Scientist: A tryptophan sits on one of the strands at this site, with a tyrosine and histidines nearby. The target is S-adenosylmethionine decarboxylase from the bacterial candidate phyla, possibly just one domain of it, and the binder is a 76-residue minibinder.

Target sequence: MKITTVSFLFSEGEHDLLNDKQAVHDLLHDIVKVANLTPLDYSVHAFEPQGLSATLILSESHIALHTWPEDGTGYVLLSSCMQPDENFIPAASDLIQKAFRASVNTAKELV

Starting design: HEEEEEEDEEDKEEAEELYRILASANAAVVELFRRNPGKISEEEYIRIMKQLASIQSYIMTRARRIELRLERRAAQ

Structure prediction before any mutation:
Amino acid sequence: MKITTVSFLFSEGEHDLLNDKQAVHDLLHDIVKVANLTPLDYSVHAFEPQGLSATLILSESHIALHTWPEDGTGYVLLSSCMQPDENFIPAASDLIQKAFRASVNTAKELV
Amino acid sequence: HEEEEEEDEEDKEEAEELYRILASANAAVVELFRRNPGKISEEEYIRIMKQLASIQSYIMTRARRIELRLERRAAQ
């Protein structure tokens, strides 16, 4: 079984949304629903003066997020032992763009 | 100028190396779980995966700083 890592880099996100713990929580759980995976443990850490780092541990994978509200940027990283289907990357990118009013500039499988 | 092109190439190579390290770390940890079915508890799994996520966050933060440098030089 091969591990698959998918990286989403985004920019132009709204400052307040990138610093919103509820928006981040909801986004990660929405992505997990699209992937049909089971969340096990969620954590979020807020940095001073701003920025969030969140991790959602799944039964066979994990998803991580980090935001830089000062630059309007961030990333989402999904590591899974299951190959994502062809609709996952576009669907997850759309969720990120809507959650932060951002643009996903790069969405690719890391090799 | 030649100095800027050399800096860009070095930065691109550094970012690609960081992405390779990240992918290798993920693969190694998953292989550990795959080769040890039933030997790692859910609590141990969560703990190990959180540690992996912290390593990934460090790597991605470094890679992001490199990408920002590249963008700033391209805008000059």
């Amino acid at each position: 079984m091969k591990i698959t890592t998918v990286s989403f880099l985004f920019s132009e996100g709204e400052h307040d949304l990138l610093n919103d713990k509820q928006a981040v929580h909801d986004l990660l759980h929405d992505i997990v629903k699209v992937a049909n995976l089971t969340p096990l443990d969620y954590s979020v850490h807020a940095f001073e003066p701003q920025g969030l780092s969140a991790t959602l541990i799944l039964s066979e994978s994990h998803i991580a997020l980090h935001t830089w509200p000062e630059d309007g940027t961030g990333y989402v990283l999904l590591s899974s032992c299951m190959q994502p289907d062809e609709n996952f990357i576009p669907a997850a990118s759309d969720l990120i763009q809507k959650a932060f009013r951002a643009s996903v500039n790069t969405a690719k499988e890391l090799v | 100028h030649e100095e800027e092109e050399e800096e860009d190439e070095e930065d691109k190579e550094e970012a690609e190396e960081l992405y390779r390290i990240l992918a290798s770390a993920n693969a190694a940890v998953v292989e550990l779980f795959r080769r040890n079915p039933g030997k790692i508890s859910e609590e141990e799994y969560i703990r190990i995966m959180k540690q992996l996520a912290s390593i990934q966050s460090y790597i991605m933060t470094r890679a992001r700083r490199i990408e920002l440098r590249l963008e700033r030089r391209a805008a000059q």

Colleague: That is the target's Trp68, and the binder lays two helices against the sheet that carries it. All structures and outcomes here are computed, with no affinity measured. Each trial is compared with the working design, the best one so far.

Scientist: Swaps are always in the binder, then. What does A27N do in helix 1?

Colleague: It is predicted to be tolerated, with no real change. Alanine only grazes the target's Ile3, and asparagine does the same, so the added amide appears to find no use. The starting design stays.

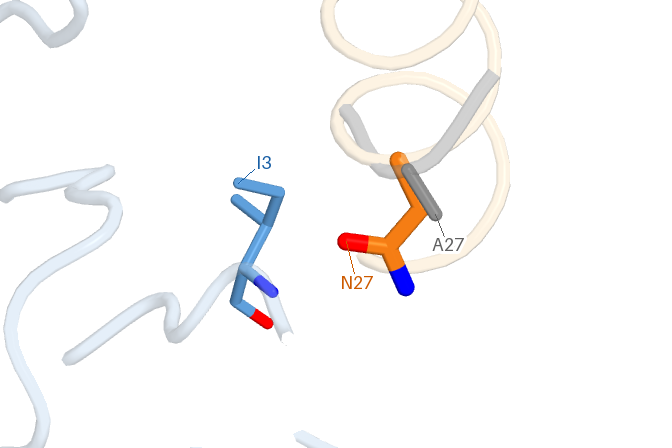
A27N beside the target's Ile3, with the old side chain gray, the new one orange and target residues blue. These views use one predicted model apiece and draw its polar contacts as dashes; the text counts only contacts that most of the models share.

Scientist: How about E42I, K50Q and Q56R together in helix 2?

Colleague: They come out behind in the prediction, with no reliable placement of the binder. Glu42 only brushed the target's Leu40, but Lys50 had a salt bridge to its Asp41, and Gln56 hydrogen-bonded to its His62 and Ser79. Removing that charge or crowding that polar spot could be responsible, though the swaps can't be separated.

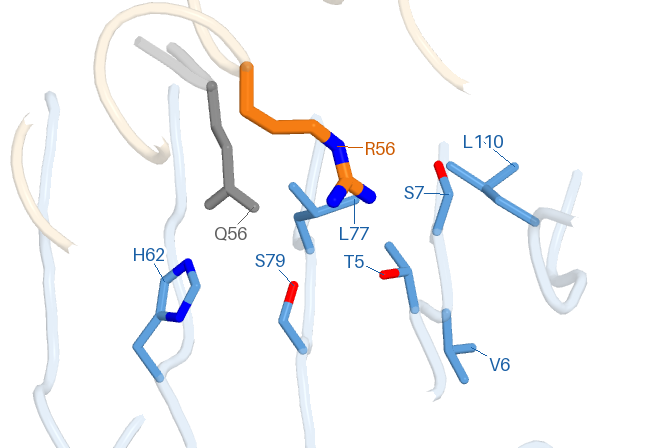
Q56R laid onto the earlier design's pose, near target residues including His62, Leu77 and Ser79.

Scientist: What about R64L, farther along helix 2?

Colleague: It is predicted to stabilize the complex. Arginine lay against the target's Trp68 and Thr73, while leucine keeps Trp68 and reaches Leu9 and Gly74. A nonpolar side chain probably suits this greasy patch better than a long, charged one. Helix 1 also picks up packing, including the binder's Tyr19 against the target's Lys108 and Leu110. R64L enters the working design.

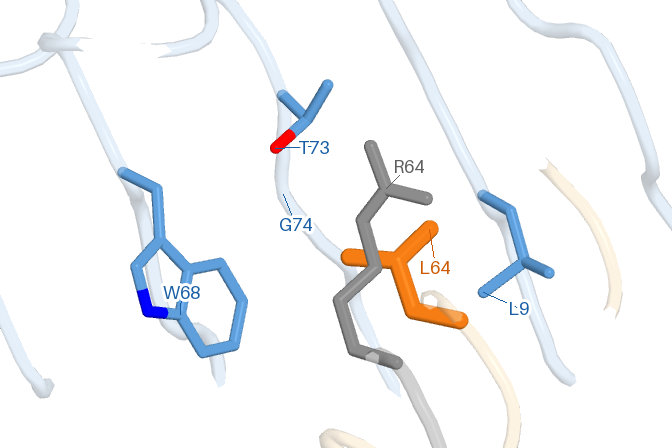
R64L among the target's Leu9, Trp68, Thr73 and Gly74.

Scientist: And L22V in helix 1?

Colleague: That is a predicted gain. Leucine touched the target's Thr5 and Leu77; valine keeps Leu77 and trades Thr5 for Leu110. The binder's Ala23 now meets Leu110 too, and its Glu16 pairs with the target's Lys108, although Gln56 loses its bond to Ser79. The shorter side chain may let the helix settle closer. L22V is carried forward.

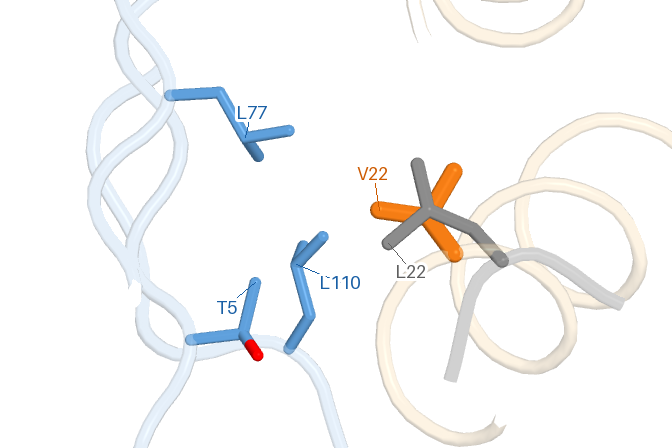
L22V with the target's Thr5, Leu77 and Leu110.

Scientist: How does M49I fare in helix 2?

Colleague: It comes out level in the prediction. Methionine rests on the target's Ile57, Ser61 and His62, and isoleucine holds on to Ile57 and His62. Some neighboring contacts slip, but either nonpolar side chain seems to cover the spot adequately. Met49 stays.

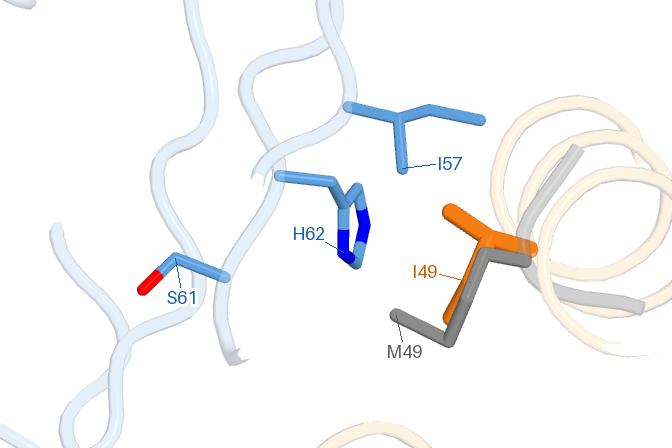
M49I with the target's Ile57, Ser61 and His62.

Scientist: What happens with E16I in helix 1?

Colleague: There is no clear predicted gain or loss. The salt bridge to the target's Lys108 disappears, and isoleucine finds no lasting partner. The binder's Ser57 also loses its hydrogen bonds to the target's His66 and Tyr75. These links appear dispensable, perhaps because water can satisfy the same groups. The swap isn't kept.

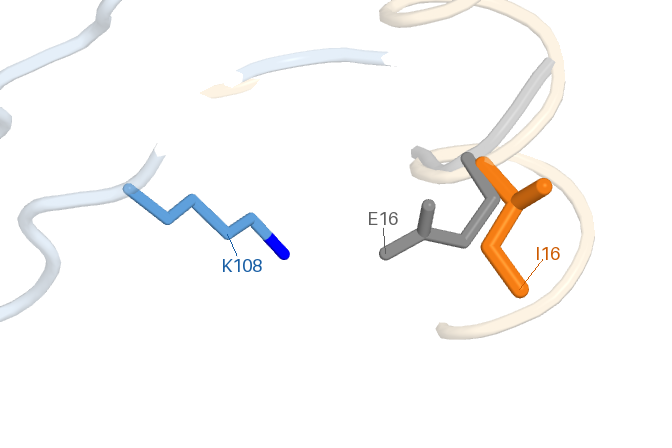
E16I and the target's Lys108.

Scientist: Take Y19F in helix 1 with S57I and T61I in helix 2.

Colleague: The set is predicted to destabilize the complex. Phe19 keeps tyrosine's contacts and adds the target's Leu9. Ile57 leans on the target's His66 in place of serine's hydrogen bonds, and Ile61 stays on Trp68. Elsewhere, the binder's Val22 leaves Leu110 and its Asn26 stops bonding to Thr5. The extra bulk may shift the helices, but no one swap can be blamed.

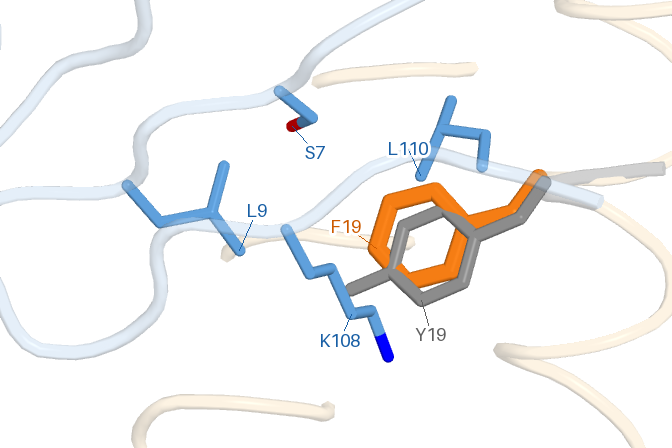
Y19F near the target's Ser7, Leu9, Lys108 and Leu110.

Scientist: What do K12E, V22L and L64R do together?

Colleague: They bring a large predicted loss. Position 12 has no stable contact with either side chain, and the other swaps undo the earlier gains. Leu22 gives up the target's Leu110, while Arg64 retains Trp68 without Leu9 or Gly74. That fits the single swaps at those positions, though the charge reversal at 12 could contribute.

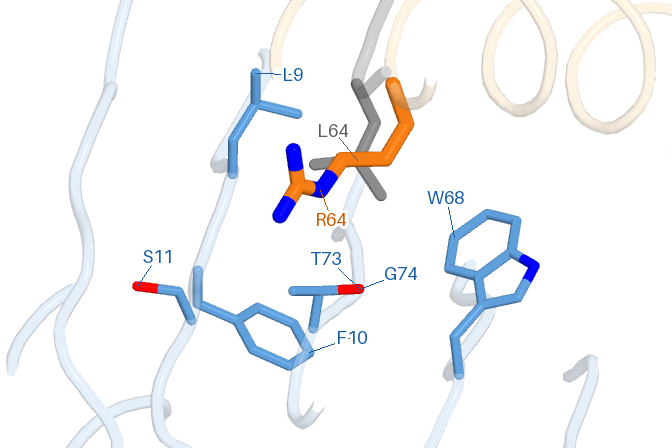
L64R among target residues including Leu9, Trp68, Thr73 and Gly74.

Scientist: And N26I in helix 1, with E42R and Q56M in helix 2?

Colleague: The combination is predicted to be tolerated, without improving anything. Asn26 hydrogen-bonded to the target's Thr5 and Ser79, whereas isoleucine packs against His62 and Ser79. Arg42 loosens from the target's Leu40, and Met56 gives up His62 and Leu77, merely skimming Tyr75. New packing may offset the lost bonds, so this polar cluster seems replaceable. The working design is unchanged.

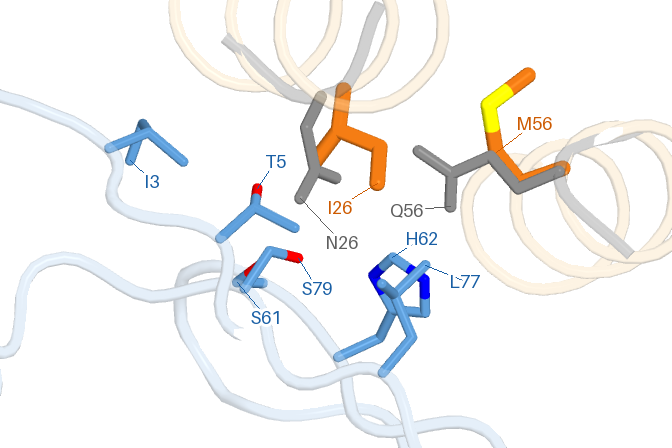
N26I and Q56M near target residues including Thr5, His62, Leu77 and Ser79.

Scientist: What about T61S alone?

Colleague: It comes out neither ahead nor behind in the prediction. Serine touches the target's Trp68 as threonine does, so the methyl group apparently adds little. The binder's Ser57 again loses its hydrogen bonds at no evident cost. Thr61 remains.

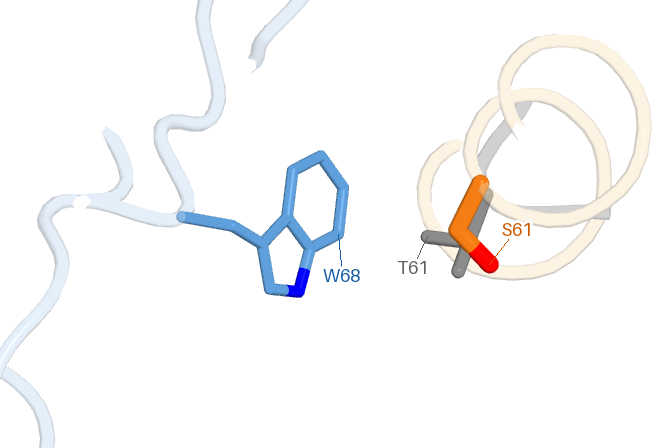
T61S against the target's Trp68.

Scientist: How do R20S and R34I in helix 1 fare with E71R in helix 2?

Colleague: They are predicted to be tolerated, leaving things about even. Position 20 grazes the target's Val111 either way. Ile34 keeps arginine's contact with Met1 but can't make its salt bridge to Glu60. Glu71 hydrogen-bonded to the target's Asn105, while Arg71 rests against it and bonds to Ser11. These look like minor trades at the rim, and none is adopted here.

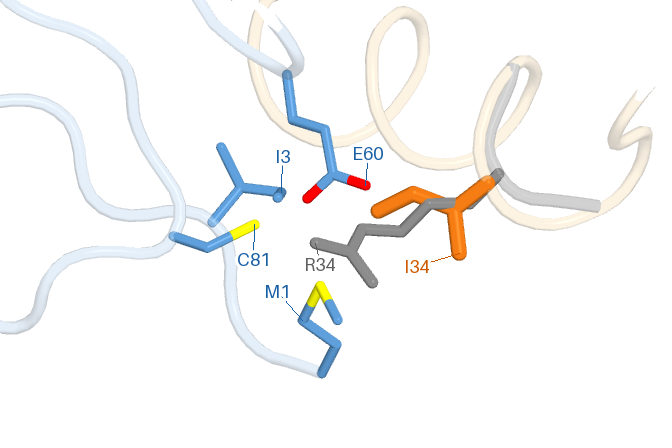
R34I near the target's Met1, Ile3, Glu60 and Cys81.

Scientist: And R20L, I46R and E67K?

Colleague: Together they are predicted to be very damaging, and the model can't settle on a binding position. Arg20 had only brushed the target's Val111, and Glu67 lay against its Leu9. Ile46 was tucked against its Leu40, Asp41 and Ile57. Forcing arginine into that mostly nonpolar niche is a plausible cause, even with an aspartate nearby, but the swap isn't tested alone.

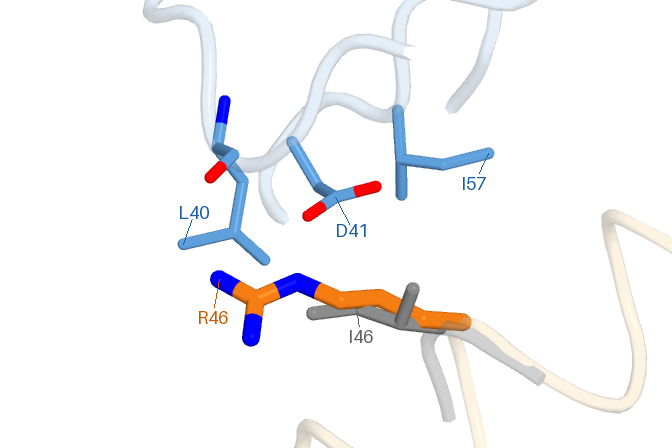
I46R laid onto the earlier design's pose, with the target's Leu40, Asp41 and Ile57.

Scientist: What does R65Q do in helix 2?

Colleague: It comes out behind in the prediction. Arg65 forms a salt bridge with the target's Asp71, while the shorter, neutral glutamine holds no consistent contact. With no other contact changing, this charge pair probably helps anchor the helix, unlike the expendable one at position 16. Arg65 stays.

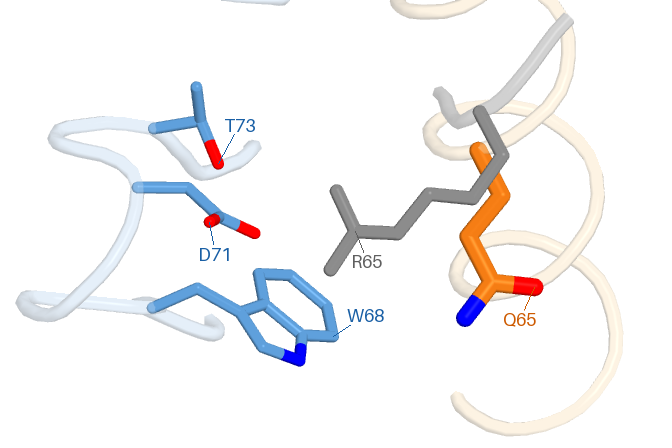
R65Q near the target's Trp68, Asp71 and Thr73.

Scientist: How about M60F, in the same helix?

Colleague: That is a predicted loss. Methionine sits on the target's Tyr75 and Leu77, and phenylalanine extends to Ser7, Leu9 and Leu110 as well. However, the binder's Tyr19 loses the target's Lys108, and its Leu64 shifts from Gly74 to Tyr75. The rigid ring may displace its neighbors where flexible methionine adapts, so touching more of the target needn't mean fitting it better.

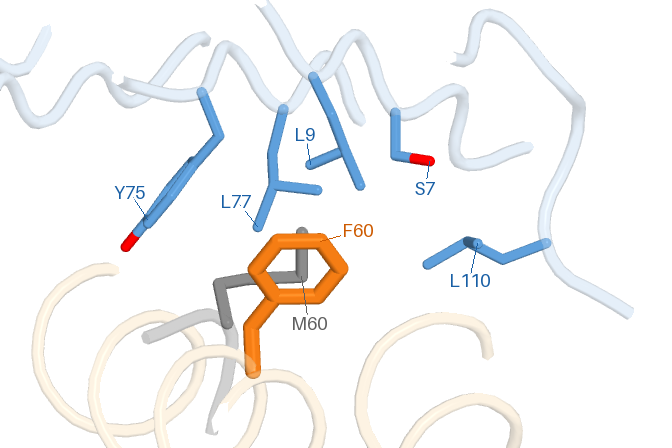
M60F among the target's Ser7, Leu9, Tyr75, Leu77 and Leu110.

Scientist: And L52D, nearer the start of that helix?

Colleague: It is predicted to be damaging. Leucine lies against the target's His62, which aspartate hardly reaches, and the binder's Ser57 loses its hydrogen bonds. Those contacts have vanished in other trials without penalty, so the likelier trouble is the aspartate itself. It brings a charge into a partly covered spot and is poor at supporting a helix. Leu52 stays.

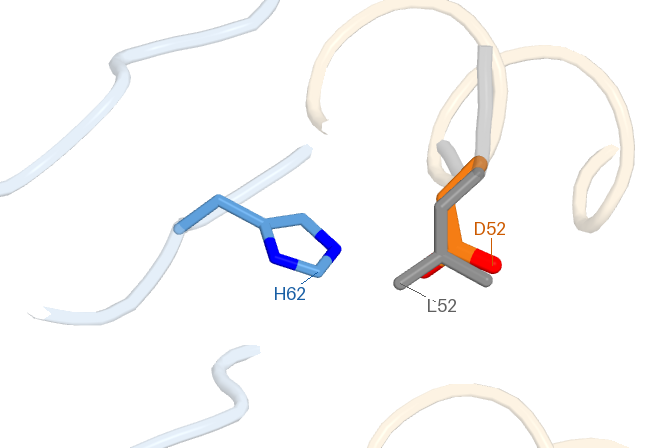
L52D beside the target's His62.

Scientist: What comes of V30H in helix 1, with L64V and E71R?

Colleague: The trio is predicted to be advantageous. His30 keeps valine's contact with the target's Ile3 and adds Cys81. Val64 stays on Leu9 and Trp68, exchanging Gly74 for Tyr75, and position 71 moves its hydrogen bond from Asn105 to Thr106. The binder's Asn26 also gains bonds to the target's backbone at Thr4 and Ser80. Helix 1 may be seating better, but the credit belongs to the set, especially as E71R appeared earlier in a neutral trial. All three join the working design.

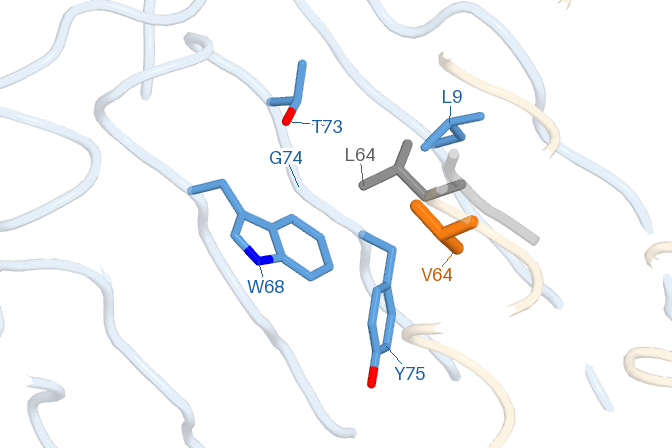
L64V among the target's Leu9, Trp68, Thr73, Gly74 and Tyr75.

Scientist: What does A63I do in helix 2?

Colleague: It comes out about even in the prediction. Alanine has no regular partner, and isoleucine only just reaches the target's Leu9. Other contacts come and go along both helices, but the extra bulk seems to cover little of the target. Ala63 is retained.

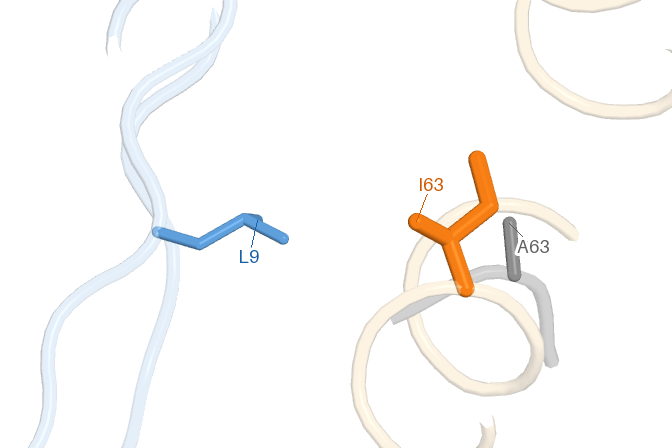
A63I near the target's Leu9.

Scientist: And A27V in helix 1, with S57G and L68R in helix 2?

Colleague: They are predicted to be tolerated, with no net gain. Val27 meets the target's Ile3 as alanine now does, and Gly57 gives up little, since serine's contacts were already faint. The binder's Leu68 lay on the target's Leu9 and Thr73; arginine leaves Leu9, hydrogen-bonds to Thr73 and forms a salt bridge with Asp71. Meanwhile, the binder's Asn26 loses its bonds to the target's backbone. The changes may cancel, and these swaps aren't kept.

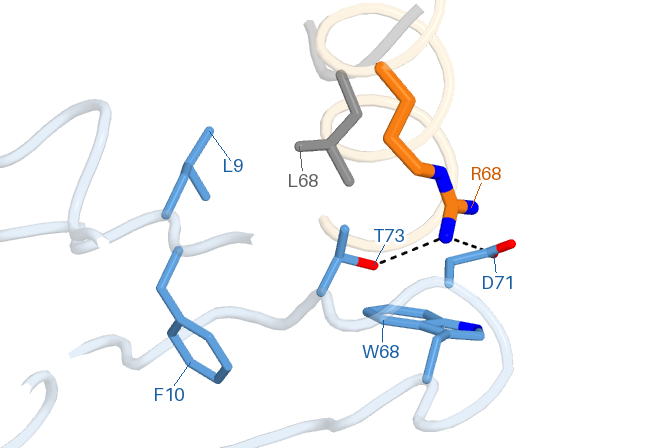
L68R near target residues including Leu9, Trp68, Asp71 and Thr73.

Scientist: Which design is best overall?

Colleague: The one carrying L22V, V30H, R64V and E71R, with position 64 reaching valine by way of leucine. It comes out far ahead of the start in the prediction, and its interface is modelled with confidence.

Final design: HEEEEEEDEEDKEEAEELYRIVASANAAVHELFRRNPGKISEEEYIRIMKQLASIQSYIMTRAVRIELRLRRRAAQ

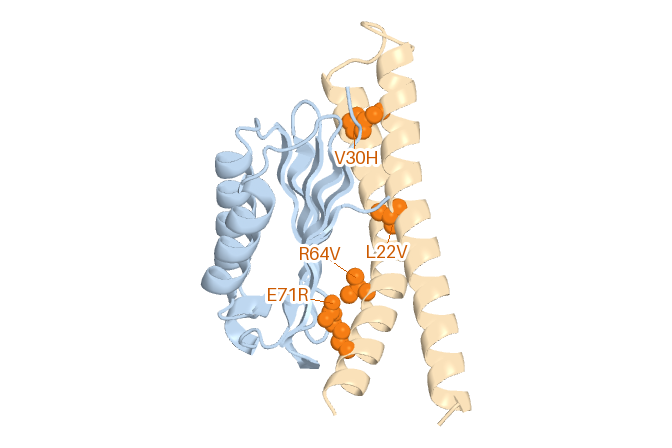
The whole final complex, with the target pale blue, the binder pale orange and side chains that differ from the start as orange spheres.

Scientist: So what does this target want from a binder?

Colleague: The predictions favor compact nonpolar side chains on its sheet. That means leucine or valine at binder position 64, against the target's Leu9 and Trp68, valine at 22 against Leu77 and Leu110, and flexible methionine at 60 over Tyr75 and Leu77. They also favor Arg65 opposite the target's Asp71, and Leu52 beside its His62.

Other anchors have less direct support. The binder's Tyr45 hydrogen-bonds to the target's backbone from Leu58 to Ser61, but is never swapped. Its Ile46, Met49 and Lys50 cover the region around the target's Asp41 and Ile57, with isoleucine also acceptable at 49. Its Asn26 and Gln56 supply hydrogen bonds that seem replaceable, while His30 and Arg71 are favored only as part of a set. Positions 16, 27, 61 and 63 accept the single swaps tried.

The predictions argue against arginine at 64, leucine at 22, phenylalanine at 60, aspartate at 52 and glutamine at 65. Arginine at 46 or 56 and loss of the charge at 50 also call for caution, though that evidence comes only from combined swaps.